Student: The target is large ribosomal subunit protein mL67 (mhr1) from Schizosaccharomyces pombe: MLEKNKYLYIFRHIQTNQVLLSQGNVLKKTALFQLPYPLQKPVAPNGMRPAKLRKDHWVPLLKVEFPNESMFQSVFMQLLNYRKYRSVQPLTSDLLKLPIPVRRRKIMRQEVPNTIADLADILNKEKFPENSVRLQLSDKSDSEYADWPPSVQIDSEEIKLSRGFREKTTVDEAR

The starting antibody Fv is: VH: QVQLVQSGSELKKPGASVKVSCKASGYTFRSYWMNWVRQAPGQGLEWMGWINTYSGEPTYAQGFTGRFVFSLDTSVSTAYLQISSLKAEDTAVYYCARGPYLSYFDYWGQGTLVTVSS VL: DIQLTQSPSFLSASVGDRVTITCRASQDISSYLAWYQQKPGKAPKLLIYDASTLESGVPSRFSGSGSGTEFTLTISSLQPEDFATYYCQQDYEYPTFGGGTKVEIK

Co-folded model of the target and the binder:
Amino acid sequence: MLEKNKYLYIFRHIQTNQVLLSQGNVLKKTALFQLPYPLQKPVAPNGMRPAKLRKDHWVPLLKVEFPNESMFQSVFMQLLNYRKYRSVQPLTSDLLKLPIPVRRRKIMRQEVPNTIADLADILNKEKFPENSVRLQLSDKSDSEYADWPPSVQIDSEEIKLSRGFREKTTVDEAR
Amino acid sequence: QVQLVQSGSELKKPGASVKVSCKASGYTFRSYWMNWVRQAPGQGLEWMGWINTYSGEPTYAQGFTGRFVFSLDTSVSTAYLQISSLKAEDTAVYYCARGPYLSYFDYWGQGTLVTVSS
Amino acid sequence: DIQLTQSPSFLSASVGDRVTITCRASQDISSYLAWYQQKPGKAPKLLIYDASTLESGVPSRFSGSGSGTEFTLTISSLQPEDFATYYCQQDYEYPTFGGGTKVEIK
């Protein structure tokens, strides 16, 4: 039987460095529900339109290919839970001393390293076969936020920001 | 092998309550959210909301925020829809449907007819 | 909410006909559209997701196309078992369904 989606796409906001997790290479408007701050206006809990999605404000951070859909779904749901858990934690006293705009910017700057560390933590706990999970980054230095298990193969080629998550053509592969 | 089996049809009077069950098998229950969809007799499909099967957090569509409650029992891989203060217009078939996070619905229960009449 | 308008609401066709059903979205939904088949007394069955991806086990005579606001479901050669009601559904935002298209024997 054909496998359904087995790709995780992670986007970064060009100004705030906030992170969105996605099942597709084009963001859905509902992805904005992942954000705790004013970029996302809560629509009434009963239904609801998310705030406007500015697709030109979100660029690739990383892409992960899993062995199958079941493994993707498990990791994706765990990542969402890590983000929810972090979003409800009490602020530290050091953060509370900061003016609100400075505090928010400091918290947002942690989203990229925190998300990468969470992904690696989940993958280190899972029992995937060696080299079965392919990771591609827009900036390969971002891999340094975590220690990766043997199951992860980090792609040598970076994601080109001007191309989004679009894969190379078959002509390039033939070479 | 993925299967969603719903509880049987219900005949109720206005003002009563009903609890519809949806038992999942053949997959990891907490990896796919559960949705509820209503279909009134002779009408189209209407999404009622979803429940995050990992956290238990429900989200309700507009029009379903009062008398409708989604819940889970993860120990038996079962989702529930409870409707209180039943009205005649609640007469419908209620489907559970599974899907990836915020996506299409790849597997559906057989439906539960709830009939509300005086 | 994103409104989906299906056309036609009804269509009569003969076995072997090429059938095309249209779904128009009130705003750009990229490729986040699914198609379902529902027979009387039965649950809906997923046919197509992501506008054009055929669900496993669905006959190849079914195809989907479109992006943005205009989408089509095509049945290349209608079979007796294809007489049913068809629904589109978007998953770009909170899910919504089209009004349905009933395909009947001519």

Tutor: All structures and outcomes here are computed predictions, not experimental measurements.

Student: Numbering each chain sequentially, with H: and L: for the antibody and no prefix for the target, what do H:W33G and H:Y104F do?

Tutor: H:W33 rests against M77, and H:Y104 grazes K4. The variant ranks far lower than its parent, the starting design. It has no reliable pose, so contacts cannot tell us which change is responsible.

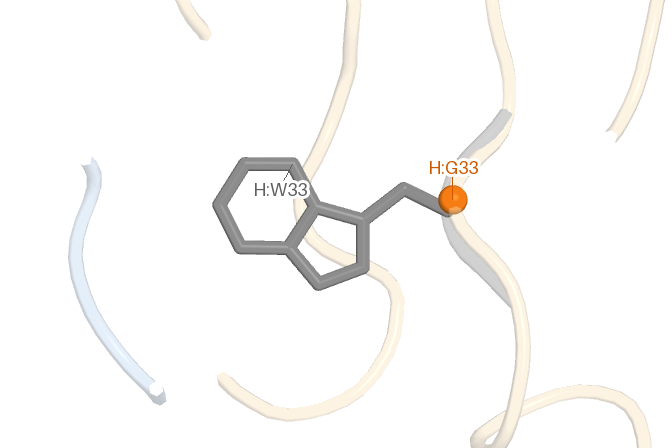
H:W33G is overlaid on the parent, with the old side chain gray, the new orange, and no target residue (blue elsewhere) near enough to draw. Here and below, any dashes link polar atoms that lie close in one sampled model; the description keeps to bonds found in a majority of the models.

Student: What about H:W33G with H:Y54W?

Tutor: Both old residues touch M77, and H:Y54 also meets Q78 and N81. This ranks far higher and becomes the parent. H:W54 keeps Q78 and N81, H:G33 hardly reaches M77, and H:S103 loses its hydrogen bonds to Q23 and K28. These losses don't explain the gain, though removing bulk may relieve crowding.

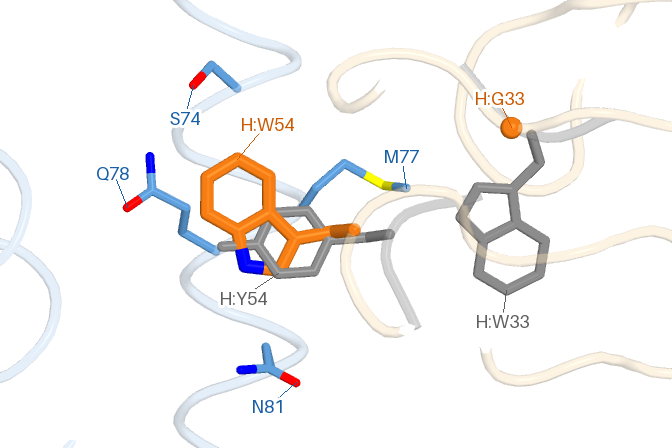
H:Y54W and H:W33G appear with S74, M77, Q78 and N81.

Student: And H:S31N with H:W54Y?

Tutor: H:S31 lies against Q73 and S74, and H:W54 against Q78 and N81. The pair ranks far lower, with no dependable placement. Tyrosine fits H:54 in the starting design, so I suspect the larger asparagine.

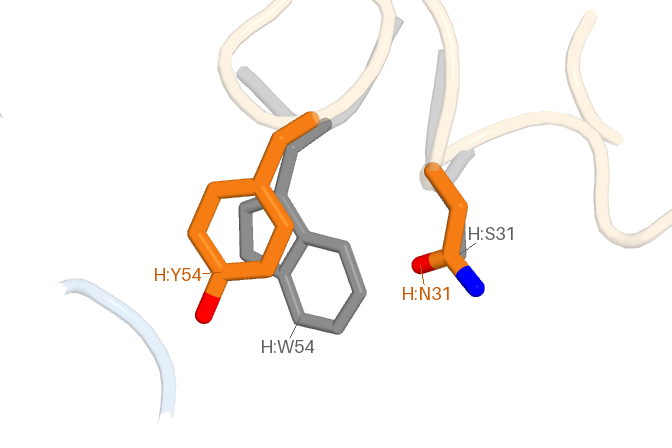
H:S31N and H:W54Y are overlaid on the parent.

Student: How does H:Y101W fare?

Tutor: The tyrosine contacts F76, M77 and L80, with a backbone hydrogen bond to Q23. Tryptophan ranks lower. It keeps those contacts and adds T30, A31 and Q34, but L:D91 loses its backbone hydrogen bond to K28. The bigger ring may push neighboring loops out of place.

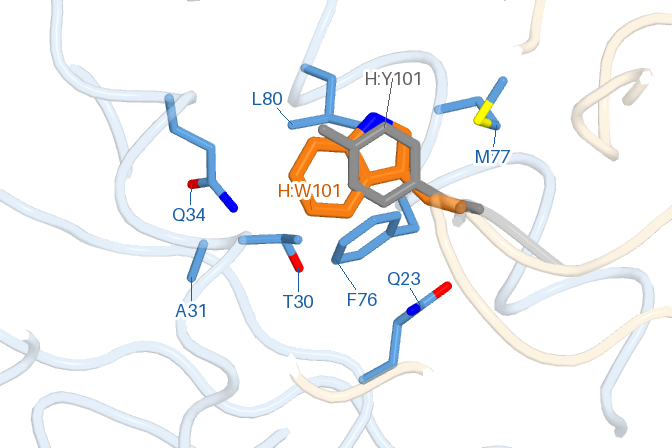
H:Y101W is shown among Q23, T30, A31, Q34, F76, M77 and L80.

Student: What happens with H:W54Y and L:S30D?

Tutor: H:W54 covers Q78 and N81, while L:S30 only brushes V26 and K55. The variant ranks higher, and both changes carry forward. H:Y54 regains M77, and L:D30 meets V26 and forms a salt bridge with R166. Either could help, and the result strengthens my suspicion of H:S31N.

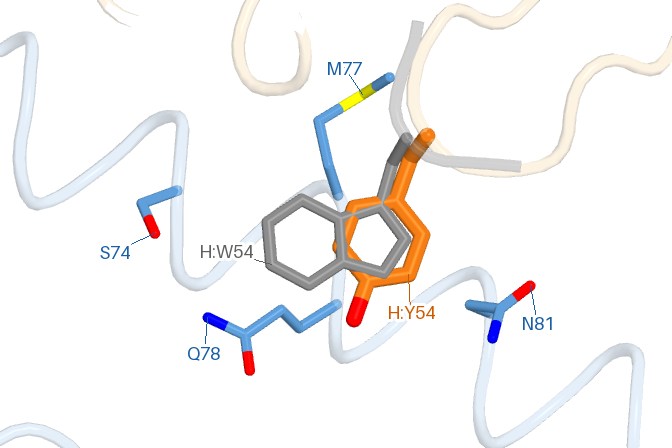
H:W54Y appears beside S74, M77, Q78 and N81.

Student: How about L:D30S, L:T53R, L:E93D and L:Y94F together?

Tutor: L:D30 touches V26 and R166, L:T53 has no steady partner, L:E93 lies against K29, and L:Y94 against F33. The ranking is about unchanged. L:D93 gains a salt bridge to K29, L:F94 adds T30, and L:R53 skims L2 and E3. Losing the R166 bridge may offset these gains.

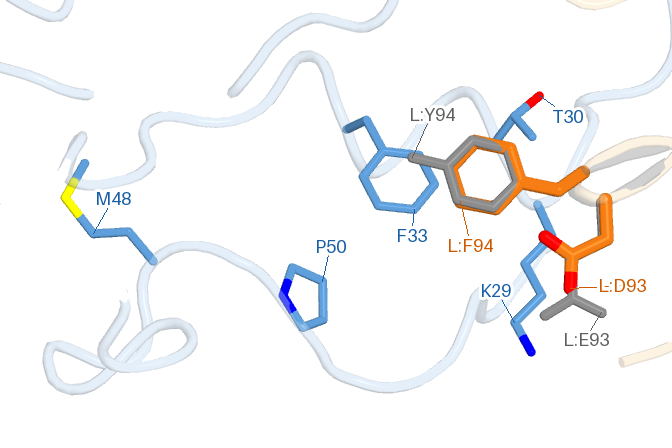
L:E93D and L:Y94F are shown with K29, T30, F33, M48 and P50.

Student: And H:Y101V with L:Y32E?

Tutor: In this parent, H:Y101 contacts Q23, F76 and L80. L:Y32 lies against V26 and K28 and hydrogen-bonds to the V26 backbone. The variant ranks about level, so the parent stays. Valine touches F76 and M77, with backbone hydrogen bonds to Q23 and Q73, while glutamate trades V26 for a salt bridge to K28. A smaller hydrophobic residue seems workable at H:101, at least in this pairing.

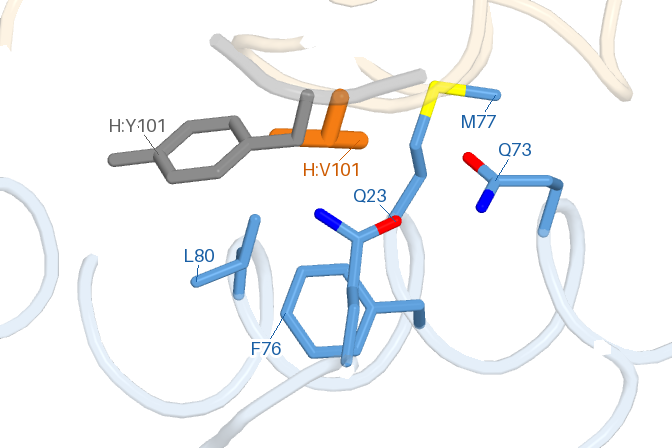
H:Y101V appears with Q23, Q73, F76, M77 and L80.

Student: What do L:D30S, L:T53R and L:Y92W give?

Tutor: L:D30 meets V26 and R166, and L:T53 is free. L:Y92 contacts K28, K29 and K55, pairing its backbone with those of K29 and T30. This ranks lower. Tryptophan keeps those contacts and adds the target's L53, the R166 bridge goes, and L:R53 finds no steady partner. The other two changes are tolerated in an earlier combination, so tryptophan's bulk is a plausible cause.

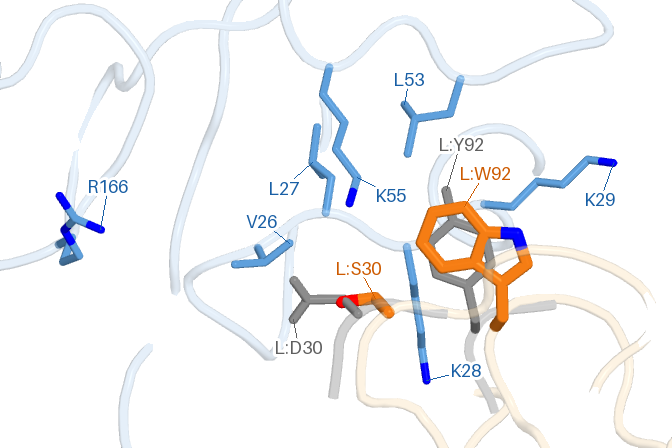
L:Y92W and L:D30S are shown with target residues V26, K28, K29, L53, K55 and R166.

Student: What about just L:D30S and L:Y94F?

Tutor: The aspartate contacts V26 and R166, and the tyrosine F33. The ranking hardly moves, and neither change is kept. Phenylalanine again adds T30, perhaps balancing the loss of the R166 bridge and of L:D91's backbone bond to K28.

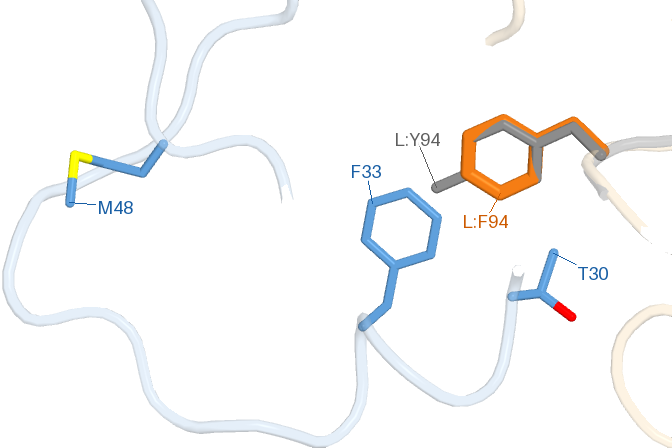
L:Y94F appears beside T30, F33 and M48.

Student: And H:N52S with L:D30S?

Tutor: H:N52 only grazes M77, while L:D30 has V26 and R166. This variant ranks far lower and lacks a trustworthy pose. Since L:D30S is tolerated elsewhere, H:N52S is the likelier cause. The asparagine may support the shape of its loop.

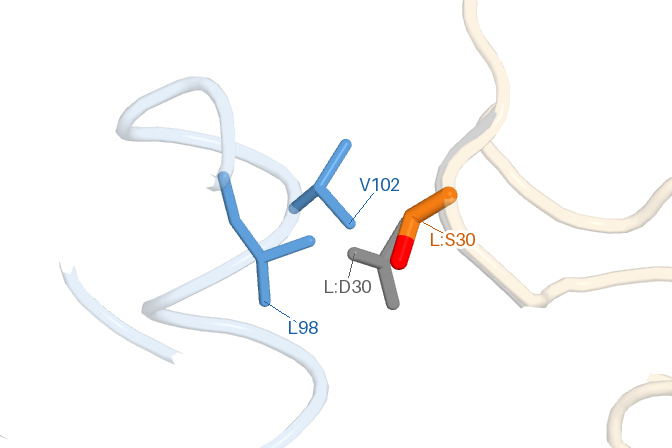
L:D30S is overlaid on the parent, with target residues L98 and V102.

Student: How do H:E57D, L:T53R, L:E93D and L:Y94F fare?

Tutor: H:E57 scarcely reaches K84, L:T53 is free, and L:E93 and L:Y94 touch K29 and F33 respectively. Ranking slightly higher, this becomes the parent. H:D57 forms a salt bridge with K84, as L:D93 does with K29. L:R53 hydrogen-bonds to the E3 backbone, and L:F94 adds T30. The shorter acids may position their charges better, but no change is isolated here.

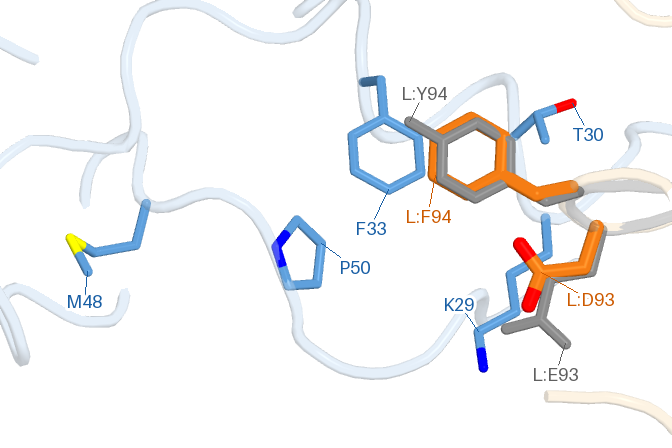
L:Y94F and L:E93D appear with K29, T30, F33, M48 and P50.

Student: What does H:P100A do?

Tutor: The proline makes only glancing contact with Q23, E69 and Q73. Alanine ranks far lower, with no reliable pose. Such light contacts don't explain that. Proline restricts the backbone, so it probably holds CDR-H3 in a useful shape.

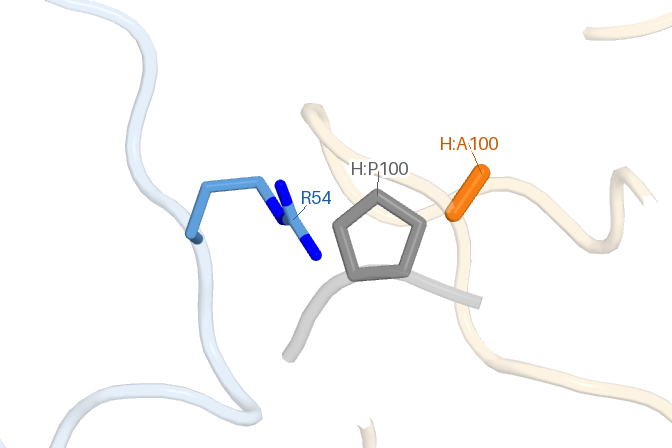
H:P100A is overlaid on the parent, with R54 drawn.

Student: And H:P100H, L:Y49T and L:Y92V?

Tutor: H:P100 skims Q23, E69 and Q73, L:Y49 rests on K4, and L:Y92 engages K28, K29, T30 and K55. The combination ranks far lower, and its placement is uncertain. Losing the proline may be enough, so the tyrosine changes cannot be judged separately.

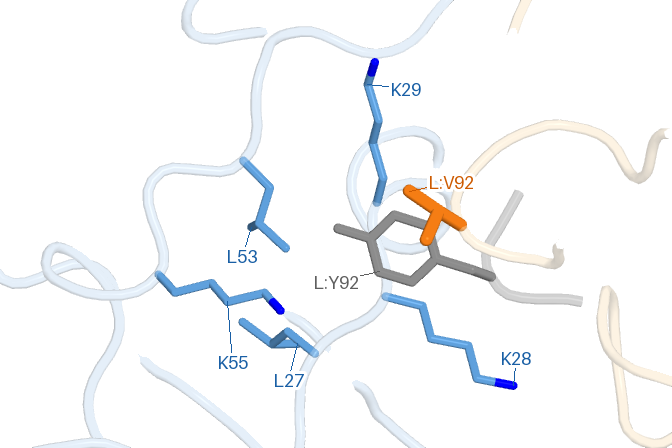
L:Y92V is shown with target residues L27, K28, K29, L53 and K55.

Student: What about L:D30S alone?

Tutor: In this parent, L:D30 touches V26 without bridging to R166. Serine ranks about the same, so aspartate stays. L:S30 merely brushes V26 and K55, suggesting that neither the charge nor the closer V26 contact matters much here.

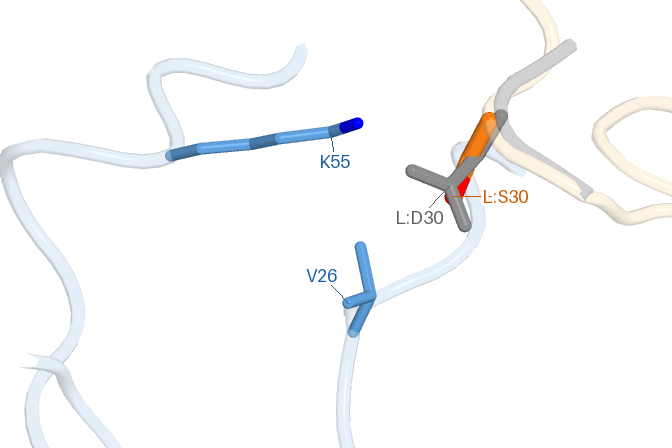
L:D30S appears beside V26 and K55.

Student: Which design is best overall?

Tutor: It carries H:W33G, H:E57D, L:S30D, L:T53R, L:E93D and L:Y94F, ranks far higher than the start, and has a confidently predicted interface: VH: QVQLVQSGSELKKPGASVKVSCKASGYTFRSYGMNWVRQAPGQGLEWMGWINTYSGDPTYAQGFTGRFVFSLDTSVSTAYLQISSLKAEDTAVYYCARGPYLSYFDYWGQGTLVTVSS VL: DIQLTQSPSFLSASVGDRVTITCRASQDIDSYLAWYQQKPGKAPKLLIYDASRLESGVPSRFSGSGSGTEFTLTISSLQPEDFATYYCQQDYDFPTFGGGTKVEIK

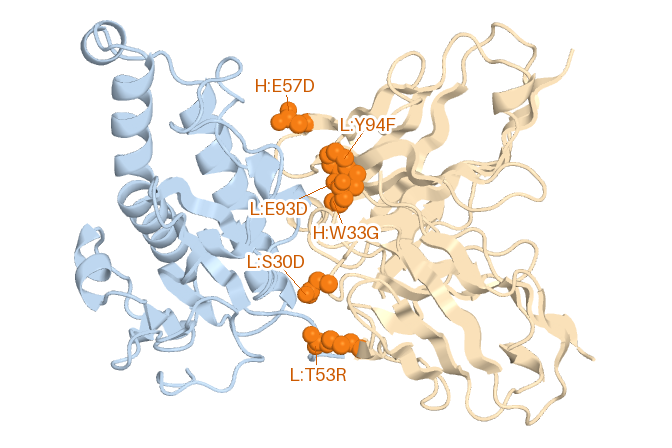
The final complex shows the target in pale blue, the binder in pale orange, and side chains that differ from the start as orange spheres.

Student: So what does this target want from a binder?

Tutor: The predictions favor acids facing its lysines: H:D106 and L:E55 at K4, L:D91 at K28, L:D93 at K29, and H:D57 at K84. They also favor moderately sized hydrophobic or aromatic side chains: H:Y101 on F76, M77 and L80, H:Y54 along M77, Q78 and N81, and phenylalanine or tyrosine at L:94 on F33. Backbone hydrogen bonds from H:L102 and L:Y92 hold the stretch from K28 to T30.

Glycine at H:33 accompanies the largest gain, though it is never tested alone. The predictions favor keeping H:P100 and, less certainly, H:S31, H:N52 and H:Y104, even where contact is light. They disfavor tryptophan at H:101 and possibly L:92, where extra contacts come with a lower ranking.